The target is an ASCH domain-containing protein from Enterococcus.

Target sequence: MNRKKVKFGETSKEQDELAGLVEQGVKVATSSLKFFQDEGLSVPTSIGDKWAIENSLGELICLVEVTAVCYQTFSKIDETFAIAEGDGSFDRWYSIHSVYYSHLLNKYKQELTDQTILECVYFKKSEEQ

Starting minibinder sequence: MTLAERLYYELRRLARNGDREGAKRVADYVIENLDRFYAAEVLAMIDALDDHGQYEVGRLLVDAVIRNNYRL

Structure prediction before any mutation:
């Protein structure tokens, strides 16, 4: 069975750092924009989905399984979620995600607002190797 | 110079010159090889295309970023 290959982060440095945080059990969540699911451009995540987390070189770092999926407005993201995403603080989470999400939405003539809906995915390391 | 840097400058040059077909050829290569590029690199290419008026080609790349579902 082919697992979905996932790299977290925009750059090689971020990808290596975030993959390490997943392996350490520090990063246990990720988010994405619901708008693109509604547009048919991305596929919603399902509980039980299994991912192979890779570093920037495409090397397998660990396996994870999705344990929860919920939808939350951008304005309701808090410090707990930011730490779960591996960003260490809400301020860092906000500065990274506000820029990235605005950039994508603006290409579709949409604006990031307090009411923008995020898919919030939680996962845990798989005991399977 | 990395491959991403070379393609970025080529896209910028093609867009400045109004060469939509050339820009599309480079963009198609990036899309077909998307796993070789980081999100930040592709976003920079999109910005270069938009800054120089190649909006249709830029849209092809942004759609690819979305379909690839780069996560942070």
């Amino acid at each position: 069975m082919n697992r979905k290959k996932v790299k977290f982060g925009e750059t090689s440095k971020e990808q290596d750092e975030l993959a390490g945080l997943v392996e350490q059990g520090v990063k246990v969540a990720t988010s994405s924009l619901k708008f693109f699911q509604d547009e048919g451009l991305s596929v919603p995540t399902s509980i039980g989905d299994k991912w192979a987390i890779e570093n920037s070189l495409g090397e397998l770092i660990c396996l994870v399984e999705v344990t929860a999926v919920c939808y939350q407005t951008f304005s309701k993201i808090d410090e707990t979620f930011a730490i779960a995403e591996g960003d260490g603080s809400f301020d860092r989470w906000y500065s990274i995600h506000s820029v990235y999400y605005s950039h994508l939405l603006n290409k579709y003539k949409q604006e990031l607002t307090d009411q923008t809906i995020l898919e919030c995915v939680y996962f845990k390391k798989s005991e399977e190797q | 110079m990395t491959l991403a840097e070379r393609l970025y400058y080529e896209l910028r040059r093609l867009a400045r010159n109004g060469d939509r077909e050339g820009a599309k050829r480079v963009a198609d290569y990036v899309i077909e090889n998307l796993d070789r590029f980081y999100a930040a690199e592709v976003l920079a290419m999109i910005d270069a295309l938009d800054d120089h008026g190649q909006y249709e080609v830029g849209r092809l790349l942004v759609d690819a970023v979305i379909r690839n579902n780069y996560r942070l």

Every structure and binding outcome described here is a computational prediction, not a measurement.

Relative to the starting design, the binder substitution N69→D is predicted to bind better. In the binder's C-terminal loop, the asparagine only grazes target K4 and S32, whereas the aspartate lies against K4 and forms a salt bridge with it. The added negative charge probably explains the gain, and D69 is carried forward.

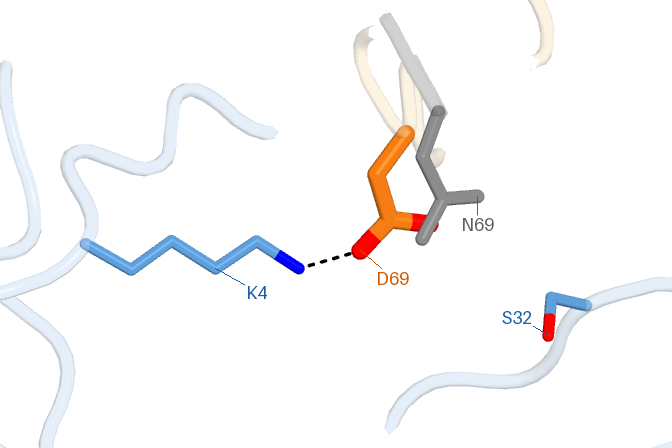
N69→D beside target K4 and S32, with the old side chain gray, the new one orange and target residues blue. Throughout, dashed lines are the polar contacts of just the one model drawn; the description keeps to bonds found in a majority of the models.

With N17→D, the binder is expected to hold the target about as tightly as before. Neither side chain makes a lasting target contact from this position in helix 1, so the new charge has no evident partner. N17 is retained.

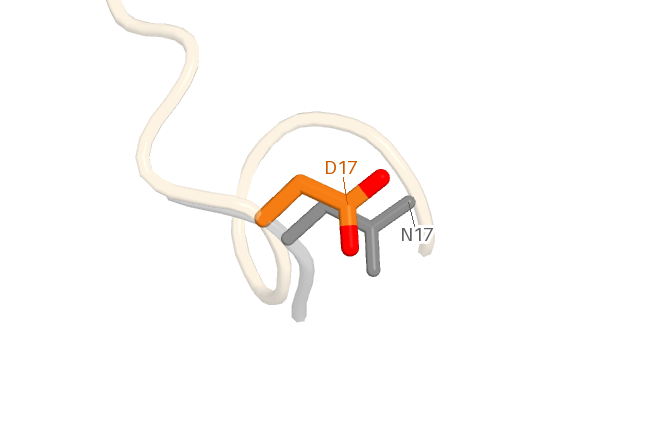
N17→D, with no target residue near enough to be drawn.

Our model estimates that D50→W together with D69→I diminishes binding. Tryptophan in helix 3 rests on target K107 but cannot keep the aspartate's salt bridge, while isoleucine lets go of target K4. Losing both charge pairs is a plausible cause, although their shares cannot be separated. Both aspartates stay.

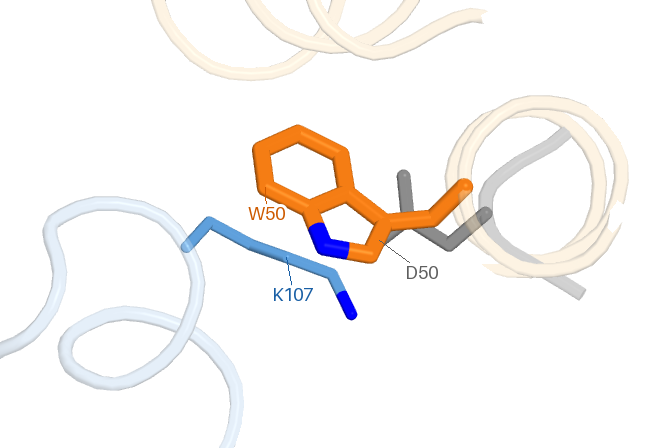
D50→W beside target K107.

Predicted binding under R20→A is essentially preserved. Neither arginine nor alanine engages the target steadily from this site in helix 2, and the substitution is not adopted.

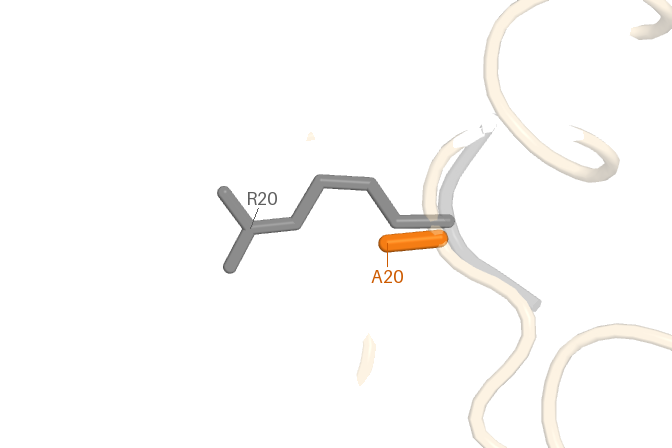
R20→A, with no target residue within drawing range.

Compared with the best design so far, the I66→E mutant is predicted to bind far worse. The isoleucine in helix 4 sits against target F36 and L41, a hydrophobic patch where burying a carboxylate would probably be costly. The mutant cannot be placed reliably on the target, so its contacts are unknown. I66 stays.

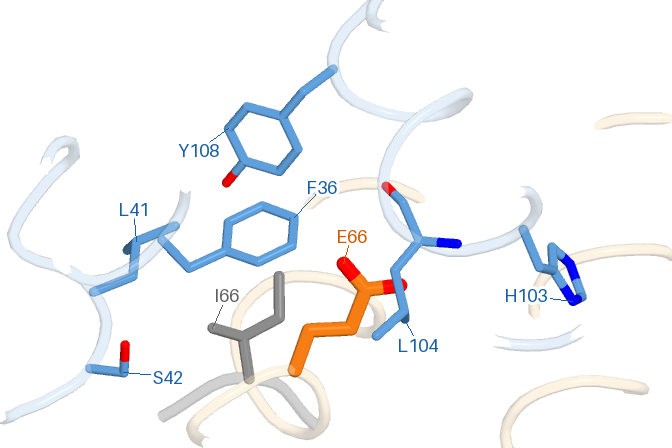
I66→E laid onto the earlier design's pose, with target F36, L41, S42, H103, L104 and Y108.

The substitution L72→Y leaves the modelled grip on the target much as it was. The terminal leucine touches target E10, I96, H97 and Y100. Tyrosine keeps these neighbours, reaches target G9 and E14, and adds hydrogen bonds to target E10 and T30, while binder R71 loses its hydrogen bond to target T45. The wider footprint brings no clear benefit, and L72 is kept.

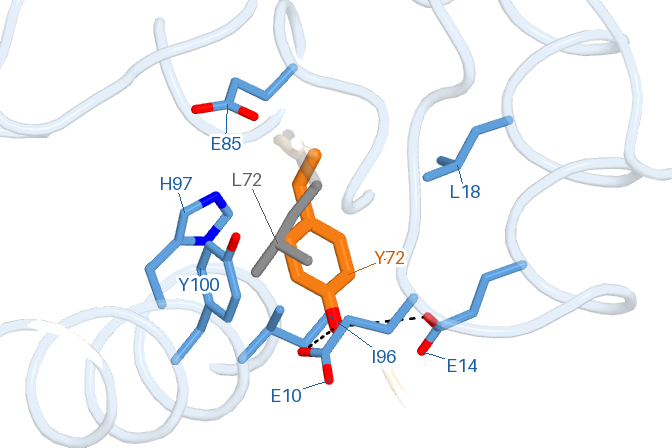
L72→Y among target E10, E14, L18, E85, I96, H97 and Y100.

By our estimate, Y38→H with Q54→E makes little difference to binding. The loop tyrosine lies against target S12 and Q15; histidine instead meets T11 and S12 and hydrogen-bonds to the backbone of target E10, perhaps an even exchange. Binder position 54 has no stable contact in either form. Neither substitution is adopted.

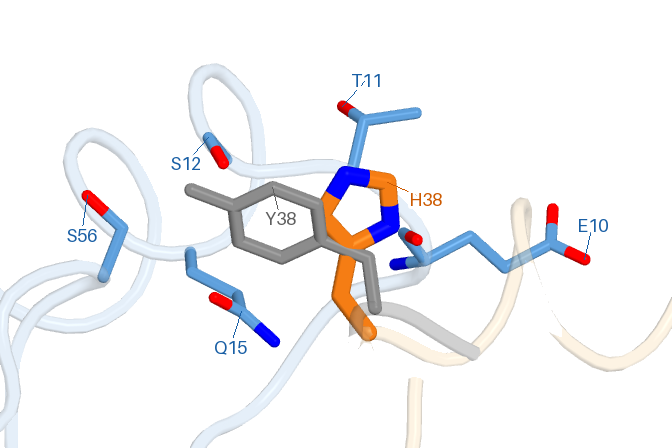
Y38→H beside target E10, T11, S12, Q15 and S56.

Computed binding under L72→A is improved. Alanine gives up the leucine's contacts with target E10, I96 and K27, stays against H97 and Y100, and forms a backbone hydrogen bond with target G9. Elsewhere, the backbones of binder D35 and F37 gain hydrogen bonds to target K7, and binder Y38 gains one to the backbone of target S56. A small terminal residue may let the main chain settle in a way that leucine and tyrosine do not. A72 is carried forward.

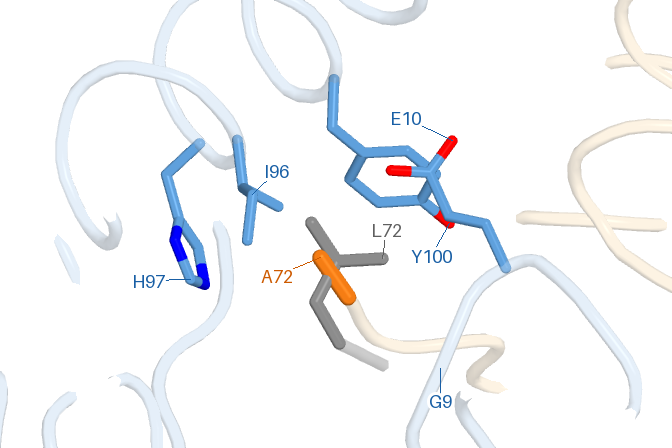
L72→A among target G9, E10, I96, H97 and Y100.

Against the best design so far, Y38→L with D47→Y is expected to bind worse. Leucine still touches target T11 and S12 but has no hydroxyl to offer target S56. In helix 3, tyrosine merely leans on target H103, replacing the aspartate's hydrogen bond to that residue and its salt bridge with target K107. The bonds to target K7 also disappear. Any of these polar losses could contribute, and the pair is set aside.

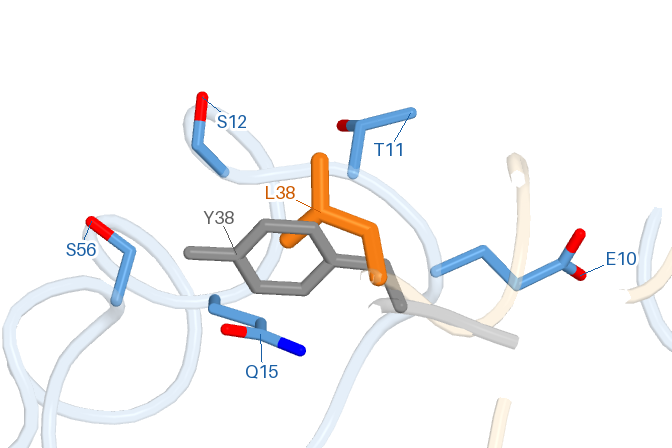
Y38→L beside target E10, T11, S12, Q15 and S56.

Together, A39→N and R59→V are predicted to make the binder stick far less tightly. Asparagine keeps the backbone hydrogen bond with target E10 and adds a hydrogen bond to target Y100. The short valine, however, scarcely reaches target Y108, which the arginine both lay against and hydrogen-bonded. This is a plausible cause, but the bonds to target K7 and S56 also vanish, and neither substitution is tested alone. Neither is kept.

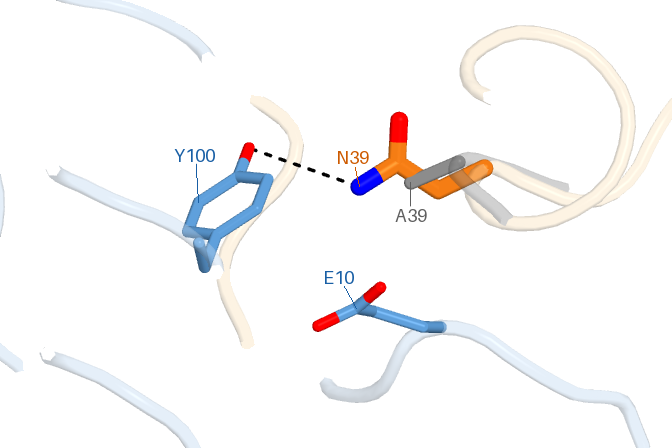
A39→N beside target E10 and Y100.

The model indicates that D35→Q with I66→V weakens binding. The aspartate's backbone hydrogen-bonds to target K7, which the glutamine only brushes. Valine retains target F36 and L41 and also meets L104, although its smaller side chain may fill the patch less well. The contacts do not settle which change matters, and both are dropped.

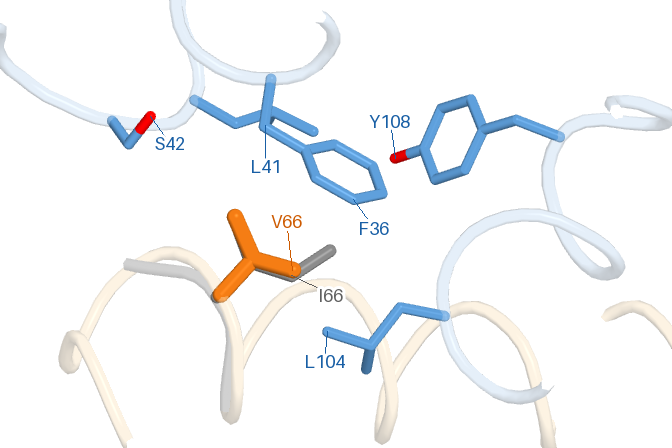
I66→V among target F36, L41, S42, L104 and Y108.

Modelled binding under I66→M is impaired. Methionine keeps target F36 but trades L41 for L104, and binder Y38 loses its bond to target S56. Hydrophobicity alone thus seems insufficient here: the branched, less flexible isoleucine may fit better, and it stays.

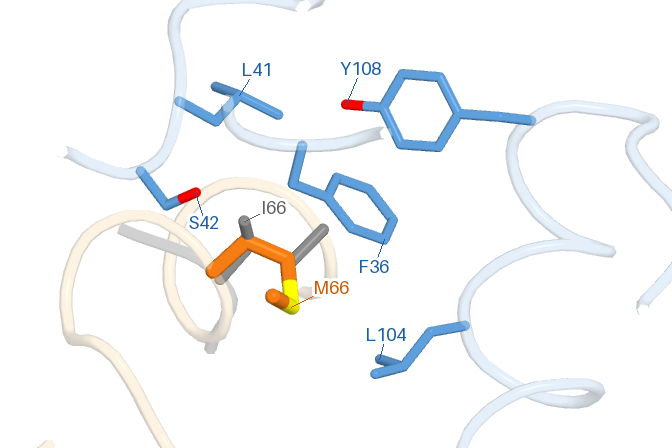
I66→M among target F36, L41, S42, L104 and Y108.

Relative to the best design so far, L43→S with R67→M is computed to bind far worse. The leucine in helix 3 covers target Y100 and H103, whereas the small, polar serine hardly reaches H103. Methionine maintains the arginine's contact with target L41. Lost packing on the two rings is therefore the likelier cause, though it is not isolated and the bonds to target K7 and S56 go too. The mutant is set aside.

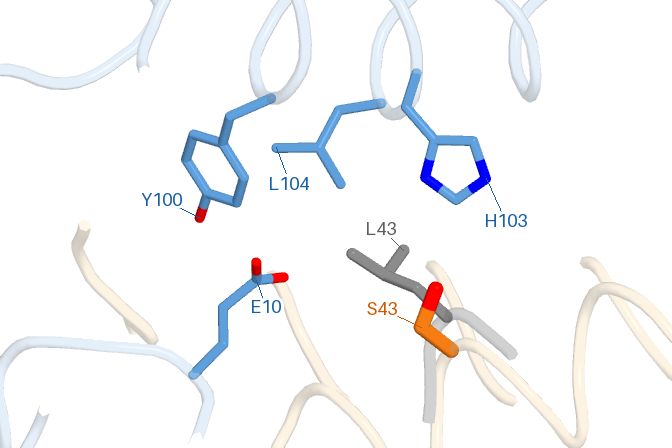
L43→S beside target E10, Y100, H103 and L104.

Put simply, A39→E with V62→I is predicted to make the binder stick more tightly. Glutamate preserves the backbone bond with target E10 and, despite approaching that like charge, lies against target Y100 and hydrogen-bonds to it. Isoleucine extends the valine's contact with target K107 to Y108, which also gains contacts from binder D63 and I66. These additions apparently outweigh the loss of the bonds to target K7 and S56. Both substitutions are carried forward, with neither credited alone.

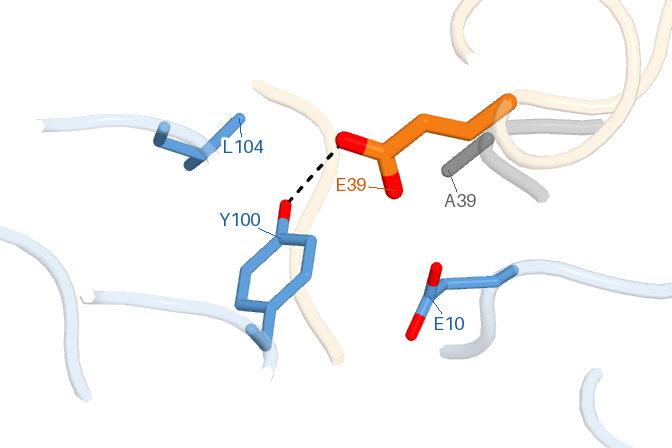
A39→E beside target E10, Y100 and L104.

Our model estimates that E39→F reduces binding. Phenylalanine keeps the backbone bond with target E10, touches Y100 and reaches L104, but it cannot make the glutamate's hydrogen bond to Y100. That bond may be worth more than extra hydrophobic contact and relief from charge repulsion. E39 stays.

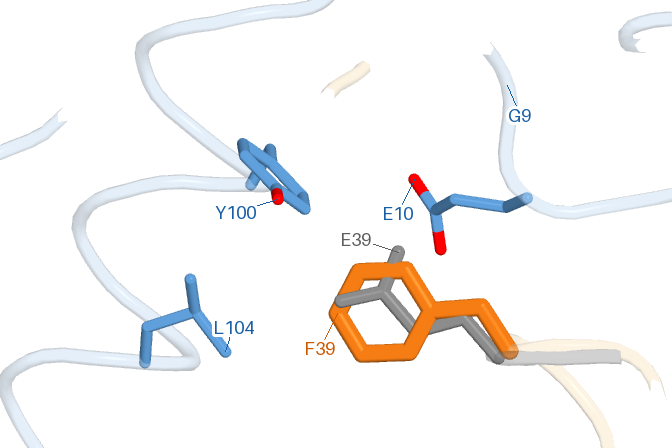
E39→F beside target G9, E10, Y100 and L104.

Expected binding under I46→Q is roughly preserved. Like isoleucine, glutamine lies along target K107 from helix 3, and it adds a hydrogen bond to the lysine. Meanwhile, binder D50 loses its salt bridge with K107, and binder L43 picks up target L104. The changes may cancel, and I46 is retained.

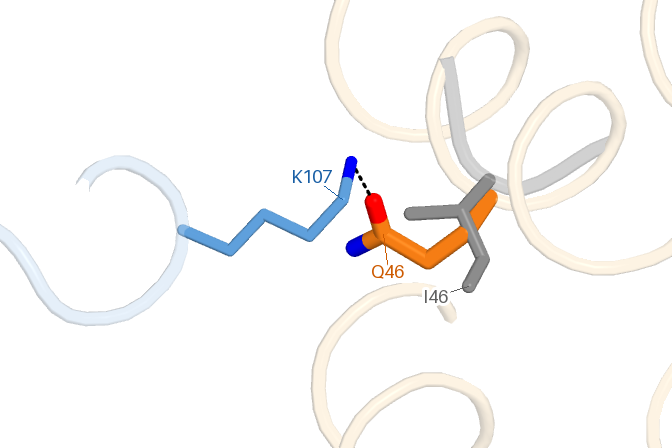
I46→Q beside target K107.

Compared with the best design so far, A40→H with I66→W is predicted to bind far worse. Binder A40 sits against target E10 and shares a backbone hydrogen bond with it, while binder I66 now nestles among target F36, L41, L104 and Y108. Bulky rings could crowd either site, but the mutant has no dependable pose from which to judge. Neither substitution is kept.

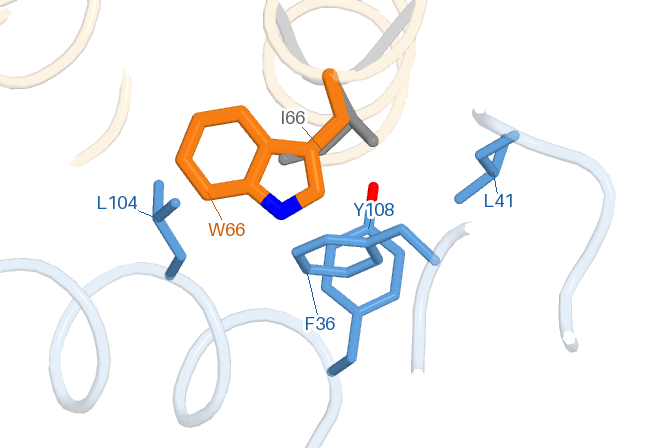
I66→W laid onto the earlier design's pose, with target F36, L41, L104 and Y108.

Introduced into the design carrying E39 and I62, I66→M is expected to make the binder hold far less tightly. Methionine keeps no consistent contact with the hydrophobic patch that isoleucine occupies, and binder R71 newly touches target W51, suggesting a shifted pose. The penalty is larger than for the same substitution earlier, so its cost appears to depend on the surrounding sequence. I66 is retained.

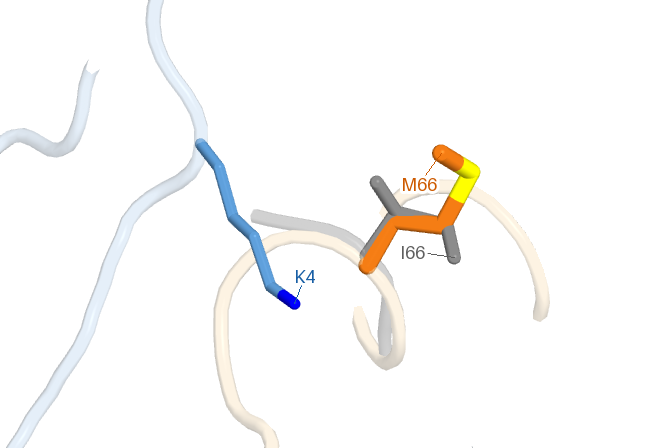
I66→M with the old binder laid onto the new pose, showing target K4.

The best design overall combines A39→E, V62→I, N69→D and L72→A. It is predicted to bind far better than the starting design, and its interface is modelled with confidence.

Final sequence: MTLAERLYYELRRLARNGDREGAKRVADYVIENLDRFYEAEVLAMIDALDDHGQYEVGRLLIDAVIRNDYRA

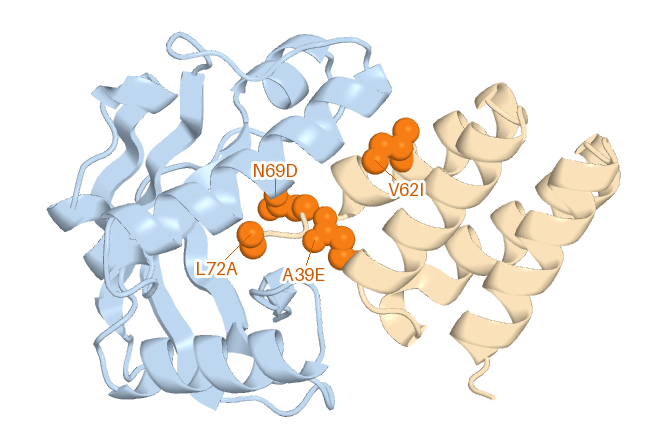
The whole final complex, with the target pale blue, the binder pale orange and side chains that differ from the start as orange spheres.

Against this target, the predictions favor isoleucine at binder position 66, seated among target F36, L41, L104 and Y108. They also favor an acidic residue at 69 for target K4, a small residue at 72, and glutamate at 39 to hydrogen-bond with target Y100, while the backbone at 39 and 40 pairs with target E10. Paired substitutions give less certain support to binder L43 and D47 facing target H103 and K107, and to binder R59 and I62 against target Y108.

The substitutions tried away from the interface, at binder positions 17, 20 and 54, show no computed benefit, and extra contacts alone do not ensure one. The predictions argue against replacing I66, even with the similarly hydrophobic methionine, and against trading the binder's interfacial carboxylates for hydrophobic or aromatic side chains.